# Reading a minibinder's interface with a diphosphokinase

The surface we are looking at is formed by a helix, the strands beside it and the surrounding loops. It belongs to 2-amino-4-hydroxy-6-hydroxymethyldihydropteridine diphosphokinase, a folate pathway enzyme, here from a Chloroflexota bacterium.

The target's sequence: MVEAYLGLGSNLGDRAANLWEAVRRLHRAPDCSVERVSRLYETEPVGPVRQTWFLNAVIAVETMLSPLELLNTVKAIEHDMGRPAEGAAERWGPRVIDIDVLLYGEAEVLSDALVVPHPELWNRRFVLAPLQDVLPAGALAERAHARLREIGELPVVRLRAPGSPVDRV

Our starting point, a helical minibinder of 65 residues: MTKEEFEALSGEEQKAVREEVRFKKYLKAMEKLKNGDPEDLTLEDQNNLAMYMIAPDAFERLRRR

The predicted pose of the binder on its target:
């Protein structure tokens, strides 16, 4: 069993429902068990101002899957959730969910398909903020906290207003 | 249960043990929520409550025992 950390994001439709559906699918996937879920964060979109804000989270997953098997599982979930809800004629559309492999235990993976630790992990506020919620106490958590203070305050990342899954239990 | 005892369980038995632990943590966090100020919940409490969202059927089965 290895503890992997996955970043989740959604900026289409019911963003919180999309995040929770992805988490449920990961929990049900063979040889995977979701162990911790961060709080939900709203993230200012980068680039042209025409995008909606993202909702972001990080989860800790215990898995027997290899890094590539985990990536394939993640990609299958992204693909399946990106399909139109109805069987009406095709409609290519933006993905309702993005799932990134951030960390896989203490492993370093460098391949064409997958790089772990994720190359942008230490540069993304929308990763670092929720990652702090789920990392165990120790050097990695301290690094994430220190790094979040070092990089600037933009783009904006903030805790989601009331309506969080925790608030509705 | 010791680590050795847990590791000797079948995969299904290990899953059931983990579900029981999550349920107990959920109940503890829920009691704190009912009896206290929601702003006093720790990140651990919030996570334990959130686990209901990912496996509600398992929690409902355990509640009925």
């Amino acid at each position: 069993m290895v503890e992997a950390y996955l970043g989740l994001g959604s900026n289409l439709g019911d963003r919180a429902a999309n995040l929770w559906e992805a988490v449920r699918r990961l929990h049900r996937a063979p040889d995977c068990s979701v162990e911790r879920v961060s709080r939900l964060y709203e993230t200012e979109p980068v680039g042209p101002v025409r995008q909606t804000w993202f909702l972001n989270a990080v989860i800790a997953v215990e898995t027997m899957l290899s890094p590539l098997e985990l990536l394939n599982t993640v990609k299958a979930i992204e693909h399946d959730m990106g399909r139109p809800a109805e069987g009406a004629a095709e409609r290519w559309g933006p993905r309702v969910i993005d799932i990134d492999v951030l960390l896989y235990g203490e492993a370093e993976v460098l391949s064409d398909a997958l790089v772990v630790p994720h190359p942008e992990l230490w540069n993304r506020r929308f990763v670092l903020a929720p990652l702090q919620d789920v990392l165990p106490a120790g050097a990695l958590a301290e690094r994430a906290h220190a790094r979040l203070r070092e990089i600037g305050e933009l783009p904006v990342v903030r805790l989601r207003a009331p309506g969080s899954p925790v608030d509705r239990v | 249960m010791t680590k050795e005892e847990f590791e000797a369980l079948s995969g299904e038995e290990q899953k059931a043990v983990r579900e029981e632990v999550r349920f107990k943590k959920y109940l503890k966090a829920m009691e704190k929520l009912k009896n206290g100020d929601p702003e006093d919940l720790t990140l651990e409490d919030q996570n334990n409550l959130a686990m209901y969202m990912i496996a509600p059927d398992a929690f409902e089965r355990l509640r009925r025992r």

All the structures and binding effects I describe are computed predictions, not experimental findings. Each variant was built on, and compared with, the best design up to that point, which I'll call the template. Substitutions always refer to the binder.

## The binder's third helix

We began with I54Y. The starting design had no reliable pose, so I can't tell you what I54 touched. With I54Y, this binder was predicted to grip the target worse. The variant had no trustworthy pose either, leaving no contacts to explain the drop, and the starting design remained the template.

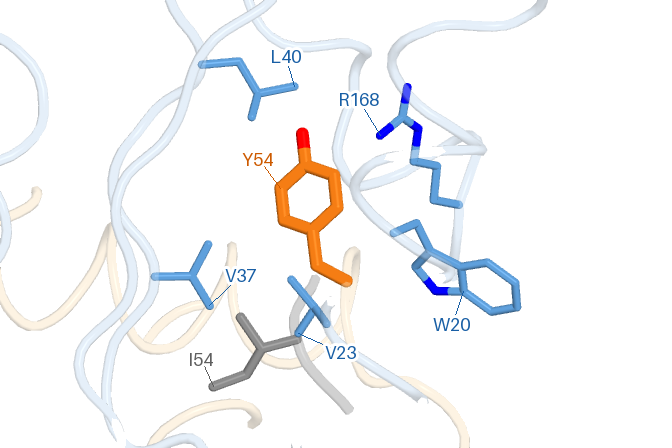
I54Y near target W20, V23 and V37, with the old binder laid onto the new pose; old side chains are gray, new ones orange and target residues blue. Dashes in these pictures mark polar contacts in a single prediction; some don't hold up in repeat predictions, and the text doesn't count them.

L43Q/Q46L swapped a leucine and a glutamine in the same helix, neither with a known partner. My guess, from the model, is that the swap weakened binding. The placement stayed uncertain, so I can offer no structural reason, and the template stood.

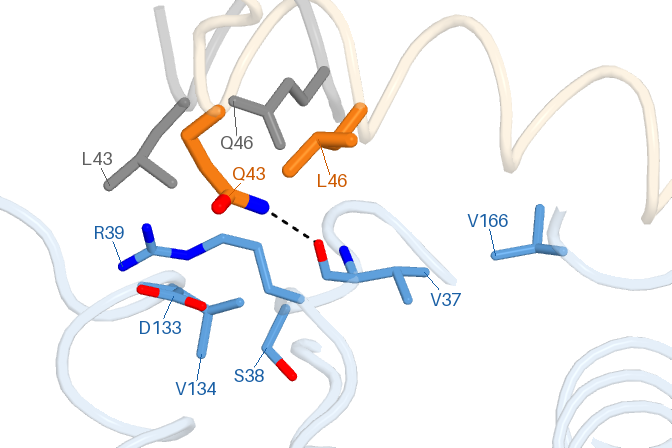
L43Q/Q46L with target V37, S38, R39 and D133.

## The second helix and the target's strands

G11F put an aromatic ring in the second helix, where a glycine had no defined contacts. The substitution likely favored complex formation, by a large predicted margin, and this variant became the template. Now there was a confident pose, with F11 resting against target M1, D31, C32, S33, E62, T63 and M64. I infer that the broad, rigid ring covered a patch of strands and loops that glycine could not reach, anchoring the binder.

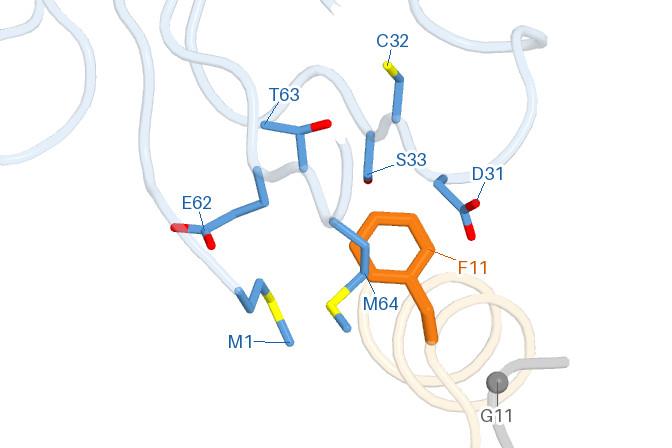
G11F among target M1, D31, C32, S33, E62, T63 and M64, with the old binder laid onto the new pose.

## Along the third helix

A50S added a hydroxyl to an alanine that lay against target W20. With A50S, the modelled grip was about the same, so the template kept alanine. Serine still met W20, although binder E19 lost a hydrogen bond to target H27. Apparently either small side chain fit beside the tryptophan.

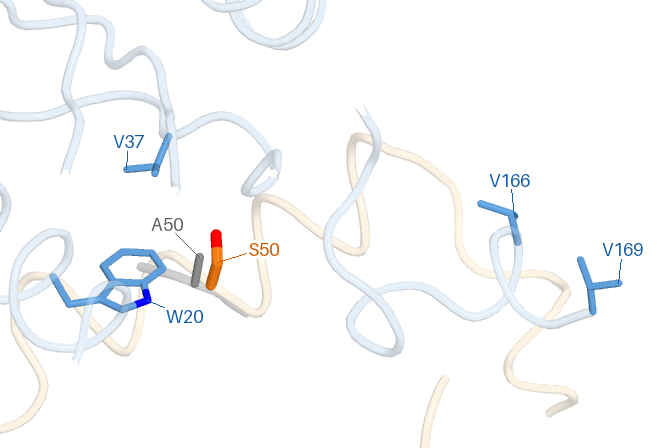
A50S with target W20, V37, V166 and V169.

Y52A removed a ring that had no lasting contact with the target. My reading of the prediction is that it strengthened binding, and it joined F11 in the template. Alanine made no lasting contact either. Elsewhere, binder R22 gained a hydrogen bond to the backbone of target V34, and binder M51 left target E35. The benefit was presumably indirect, perhaps because alanine suits a helix, but the contacts don't settle it.

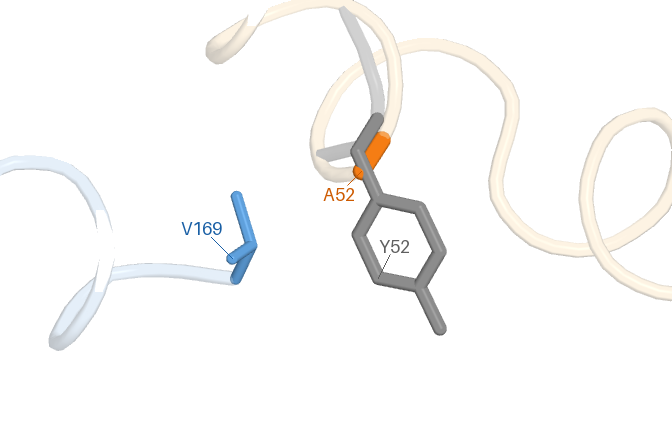
Y52A with target V169.

N47D/I54L altered two well-connected residues. Binder N47 hydrogen-bonded to the backbone of target E35 and V37 and leaned on R36, while I54 sat against target V23, H27, V34 and V37. The pair likely disfavored complex formation, strongly so in the model, and was dropped. Aspartate lost the bond to E35, leucine lost V37, and binder R22 lost its salt bridge to target E35. Aspartate lacks asparagine's hydrogen-bond donor, and leucine branches differently from isoleucine; either could have mattered.

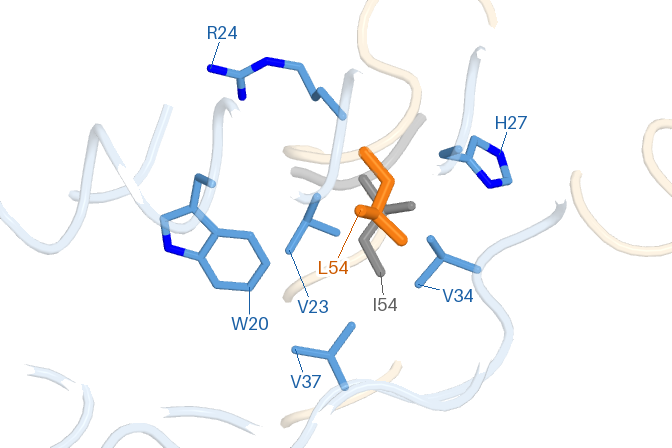
I54L with target V23, H27, V34 and V37.

F11G/M53L took the ring off its patch around target C32 and M64 and replaced a methionine that touched target W20 and R168. With these substitutions, the predicted grip was far worse, and the template stayed. The pose shifted, G11 had no steady partner, and binder E12 and K15 lost backbone hydrogen bonds to target D31 and H27, respectively. Leucine kept W20 and the binder's main-chain bond to target R24, but traded R168 for V169. Given G11F, I suspect the missing ring, though M53L was not tested alone.

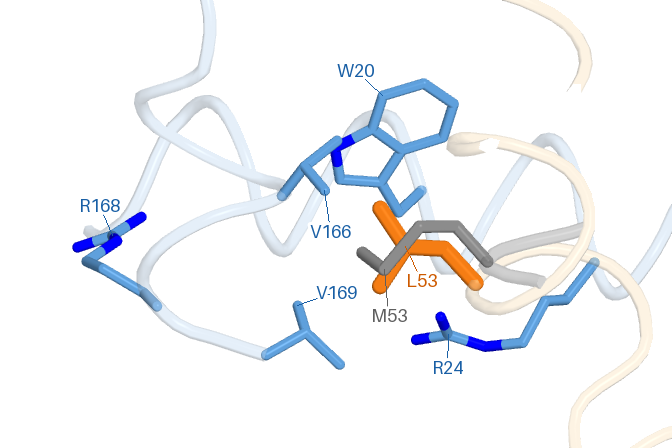
M53L with target W20, R24, R168 and V169.

L49E put a charge where leucine only grazed target P165 and V169. Going by the model, my guess is that it weakened binding greatly, so leucine stayed. Glutamate lay against target V166, while binder I54 lost target V37 and binder P56 lost target R24. A carboxylate beside nonpolar residues may have been costly enough to disturb the helix's seating.

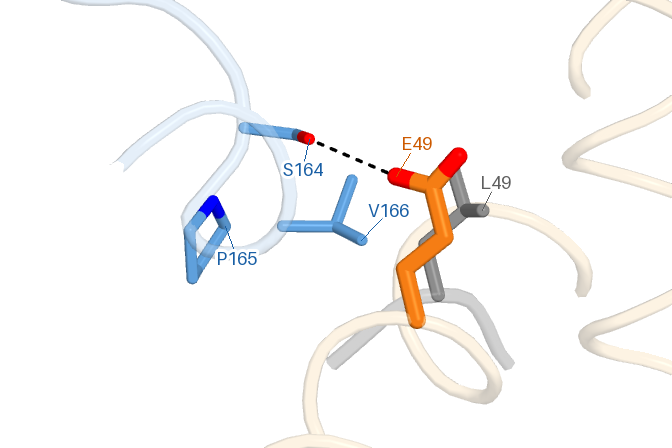
L49E with target S164, P165 and V166.

A55Q enlarged a loop residue just past that helix, which merely brushed target H27. It was predicted to disfavor complex formation and was not kept. Glutamine did no more than brush H27 either, and binder R22 lost its packing and backbone hydrogen bond with target E35. The longer side chain seems to have gained nothing locally while unsettling contacts elsewhere.

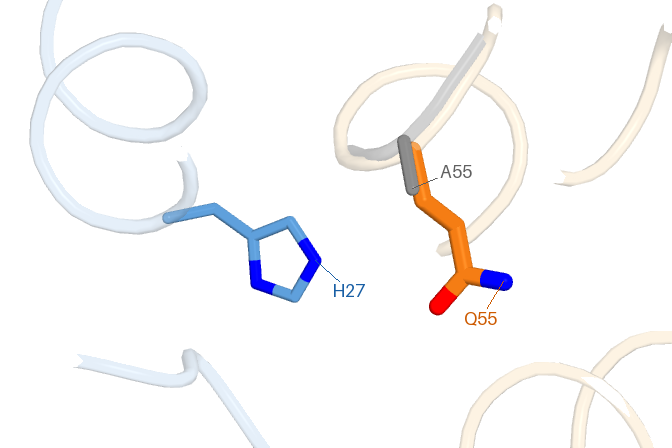
A55Q with target H27.

## The strand side and the helix ends

F11L/L43A shrank both the ring on the strand patch and a leucine that touched target R39 and D133. With this pair, the binder was modelled as gripping far worse, and the template stood. No confident pose remained. Less nonpolar surface at two separate sites may have been too much to lose, but I can't divide the blame.

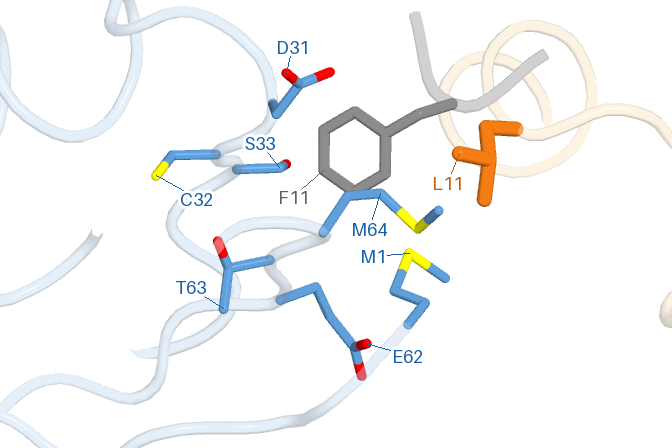
F11L with target M1, D31, C32, S33, E62, T63 and M64.

F11M changed only the ring, which spanned that patch from target M1 to T63 and M64. My guess is that it weakened binding, with a large predicted loss, so phenylalanine stayed. Methionine reached the same residues except T63, and binder D57 lost its salt bridge to target R28. Being hydrophobic was apparently not enough: a flexible chain probably fits here less snugly than a flat ring.

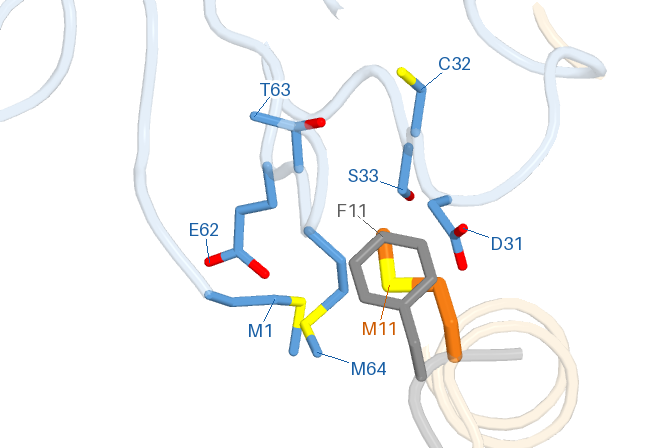
F11M with target M1, C32, S33, T63 and M64.

K15D/L43R changed the charge at two sites. Binder K15 hydrogen-bonded to the backbone of target H27 and C32 and lay along H27 and S33; L43 met target R39 and D133. The computed result strongly disfavored complex formation, and the variant was set aside. It had no dependable pose. Aspartate cannot donate lysine's hydrogen bonds, and arginine might have been repelled by target R39, so both are suspects.

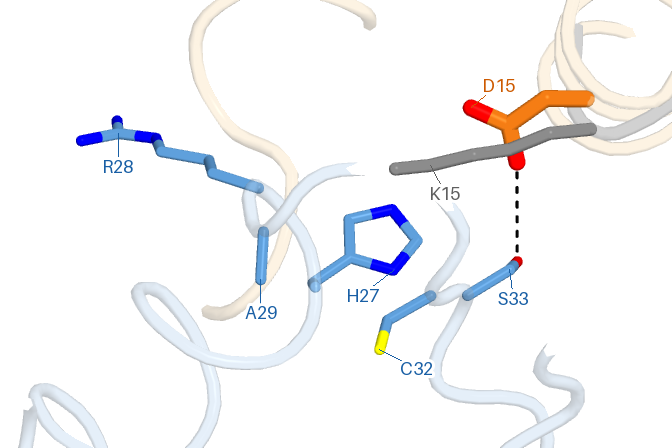
K15D with target H27, R28, A29, C32 and S33.

R22S shortened an arginine that formed a salt bridge with target E35 and hydrogen bonds to the backbone of V34 and E35. With R22S, the expected grip was about the same, and the template kept arginine. Yet serine made no steady contact at all. Perhaps those polar interactions barely repaid the cost of shedding water and fixing a long side chain in place.

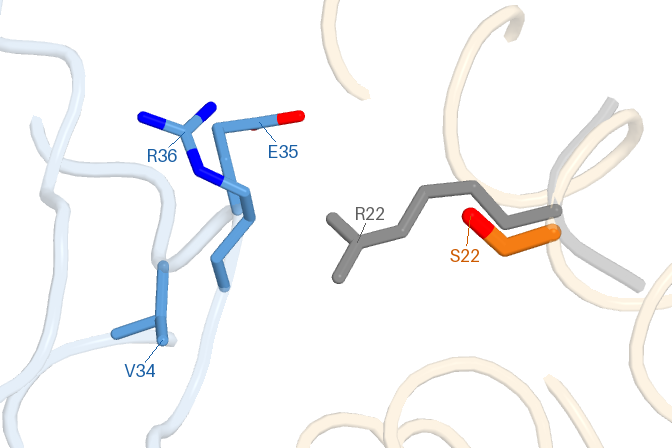
R22S with target V34, E35 and R36.

Q14Y replaced a glutamine that just skimmed target M1. From the prediction, I'd say it weakened binding, and it went no further. Tyrosine did settle against M1, but binder R22 lost its bond to the backbone of target V34. Since R22 had looked dispensable, these contacts don't really explain the loss.

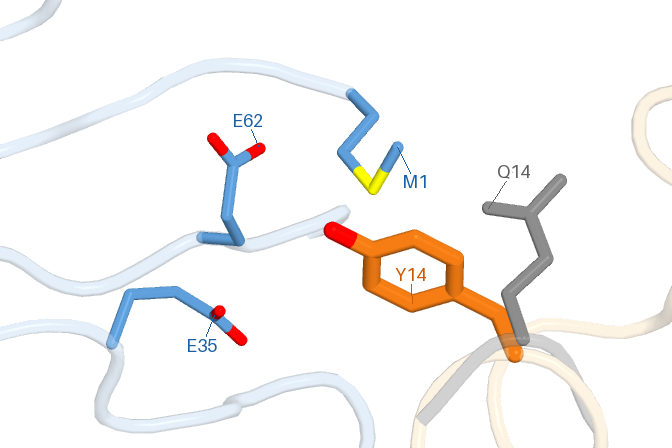
Q14Y with target M1, E35 and E62.

## Between the target's helix and strand

Q46R/I54Y replaced a glutamine that scarcely reached target R39 and the isoleucine lying on target V23, H27, V34 and V37. Together they were predicted to favor complex formation, and both entered the template. R46 lay along target R39 and hydrogen-bonded to the backbone of S38. Y54 kept isoleucine's partners, added target W20 and hydrogen-bonded to the backbone of V34, as suits a ring with a polar tip.

Remember that I54Y alone had fared worse in the starting design. It may have needed a binder already anchored by F11, or Q46R may have supplied the gain.

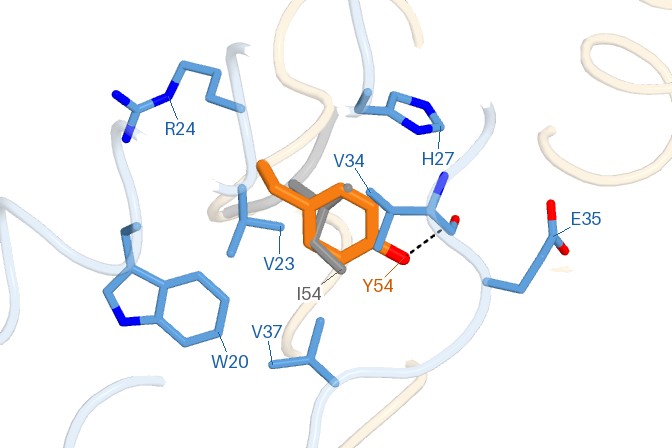
I54Y with target W20, V23, H27, V34 and V37.

## The length of the second helix

E19W put a bulky ring in place of a glutamate hydrogen-bonded to target H27. With E19W, the predicted grip was far worse, and glutamate stayed. Tryptophan lay on H27 and hydrogen-bonded to target S33, but binder R46 lost its bond to target S38 and binder P56 came off target R24. I suspect the bulk nudged the neighboring helices out of position.

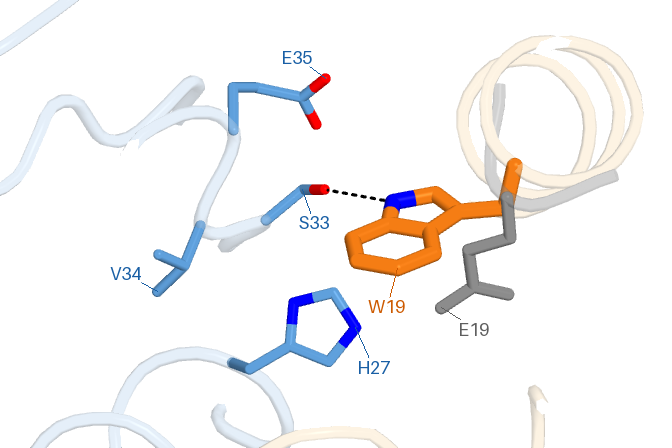
E19W with target H27, S33, V34 and E35.

L33F enlarged a residue with no regular target contact. My guess, following the model, is that it left binding roughly unchanged, so the template kept leucine. Phenylalanine found no steady partner either, suggesting that this position lay outside the interface.

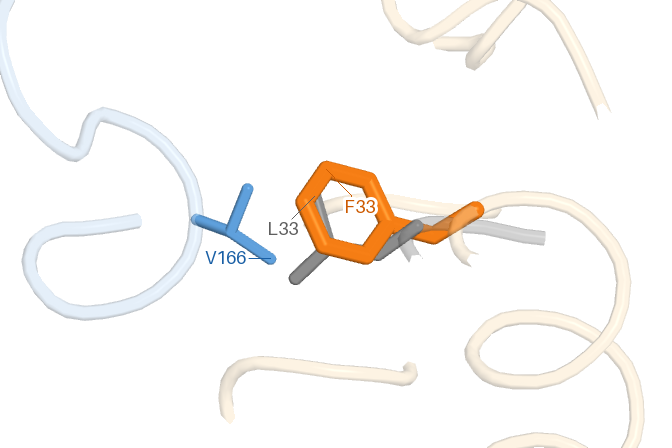
L33F with target V166.

F11Y/D57N added a hydroxyl to the ring on the strand patch and neutralized the fourth-helix aspartate paired with target R28. The pair likely disfavored complex formation, by a wide computed margin, and was not adopted. The pose became uncertain. The hydroxyl may not have fit, the salt bridge may have been missed, or both.

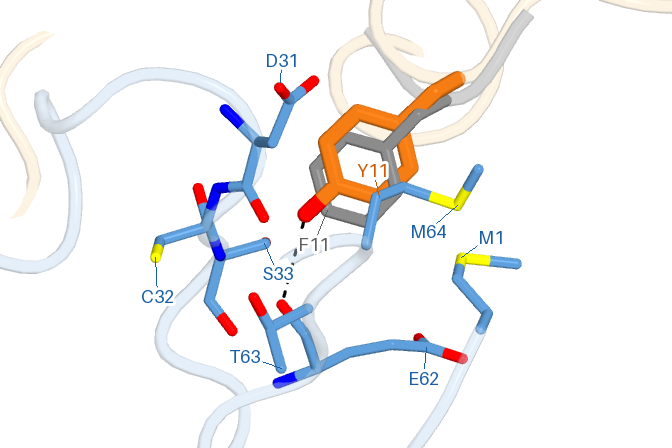
F11Y with target M1, D31, C32, S33, E62, T63 and M64.

## The whole interface

The best design carried G11F/Q46R/Y52A/I54Y. It had a confident modelled interface and was predicted to bind far better than the start.

Its sequence: MTKEEFEALSFEEQKAVREEVRFKKYLKAMEKLKNGDPEDLTLEDRNNLAMAMYAPDAFERLRRR

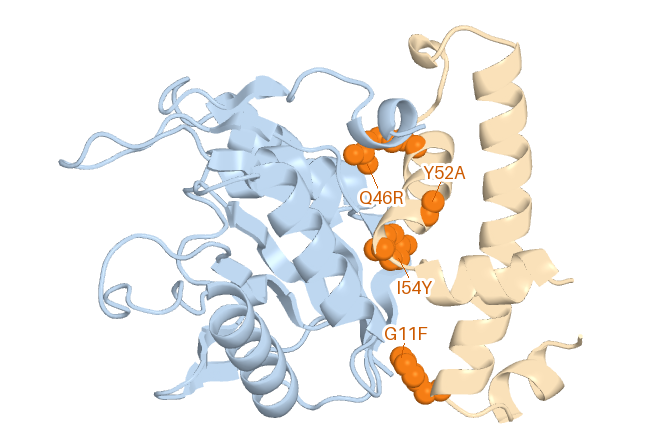
The final complex, with the target pale blue, the binder pale orange and side chains that differ from the start as orange spheres.

So what does this target want? Above all, the predictions favored phenylalanine at binder position 11, against the patch around target C32, S33, T63 and M64; methionine was a poor stand-in. They also favored tyrosine at 54, between the target's helix and strand, together with arginine at 46 reaching the backbone of target S38. Alanine was preferred to tyrosine at 52, and either alanine or serine suited position 50 beside target W20.

Around these, the best model used binder K15 and N47 to hydrogen-bond to the target's backbone, E19 to meet target H27, and D57 to pair with target R28. Binder L43 and M53 supplied nonpolar packing. Apart from E19, these were changed only in pairs, so their individual worth is uncertain. Positions 22 and 33 tolerated the substitutions tried.

The predictions argued against a negative charge at binder position 49, and against tyrosine at 14, tryptophan at 19 and glutamine at 55. They favored bulk only at particular sites, and a new contact alone was no guarantee of a better design.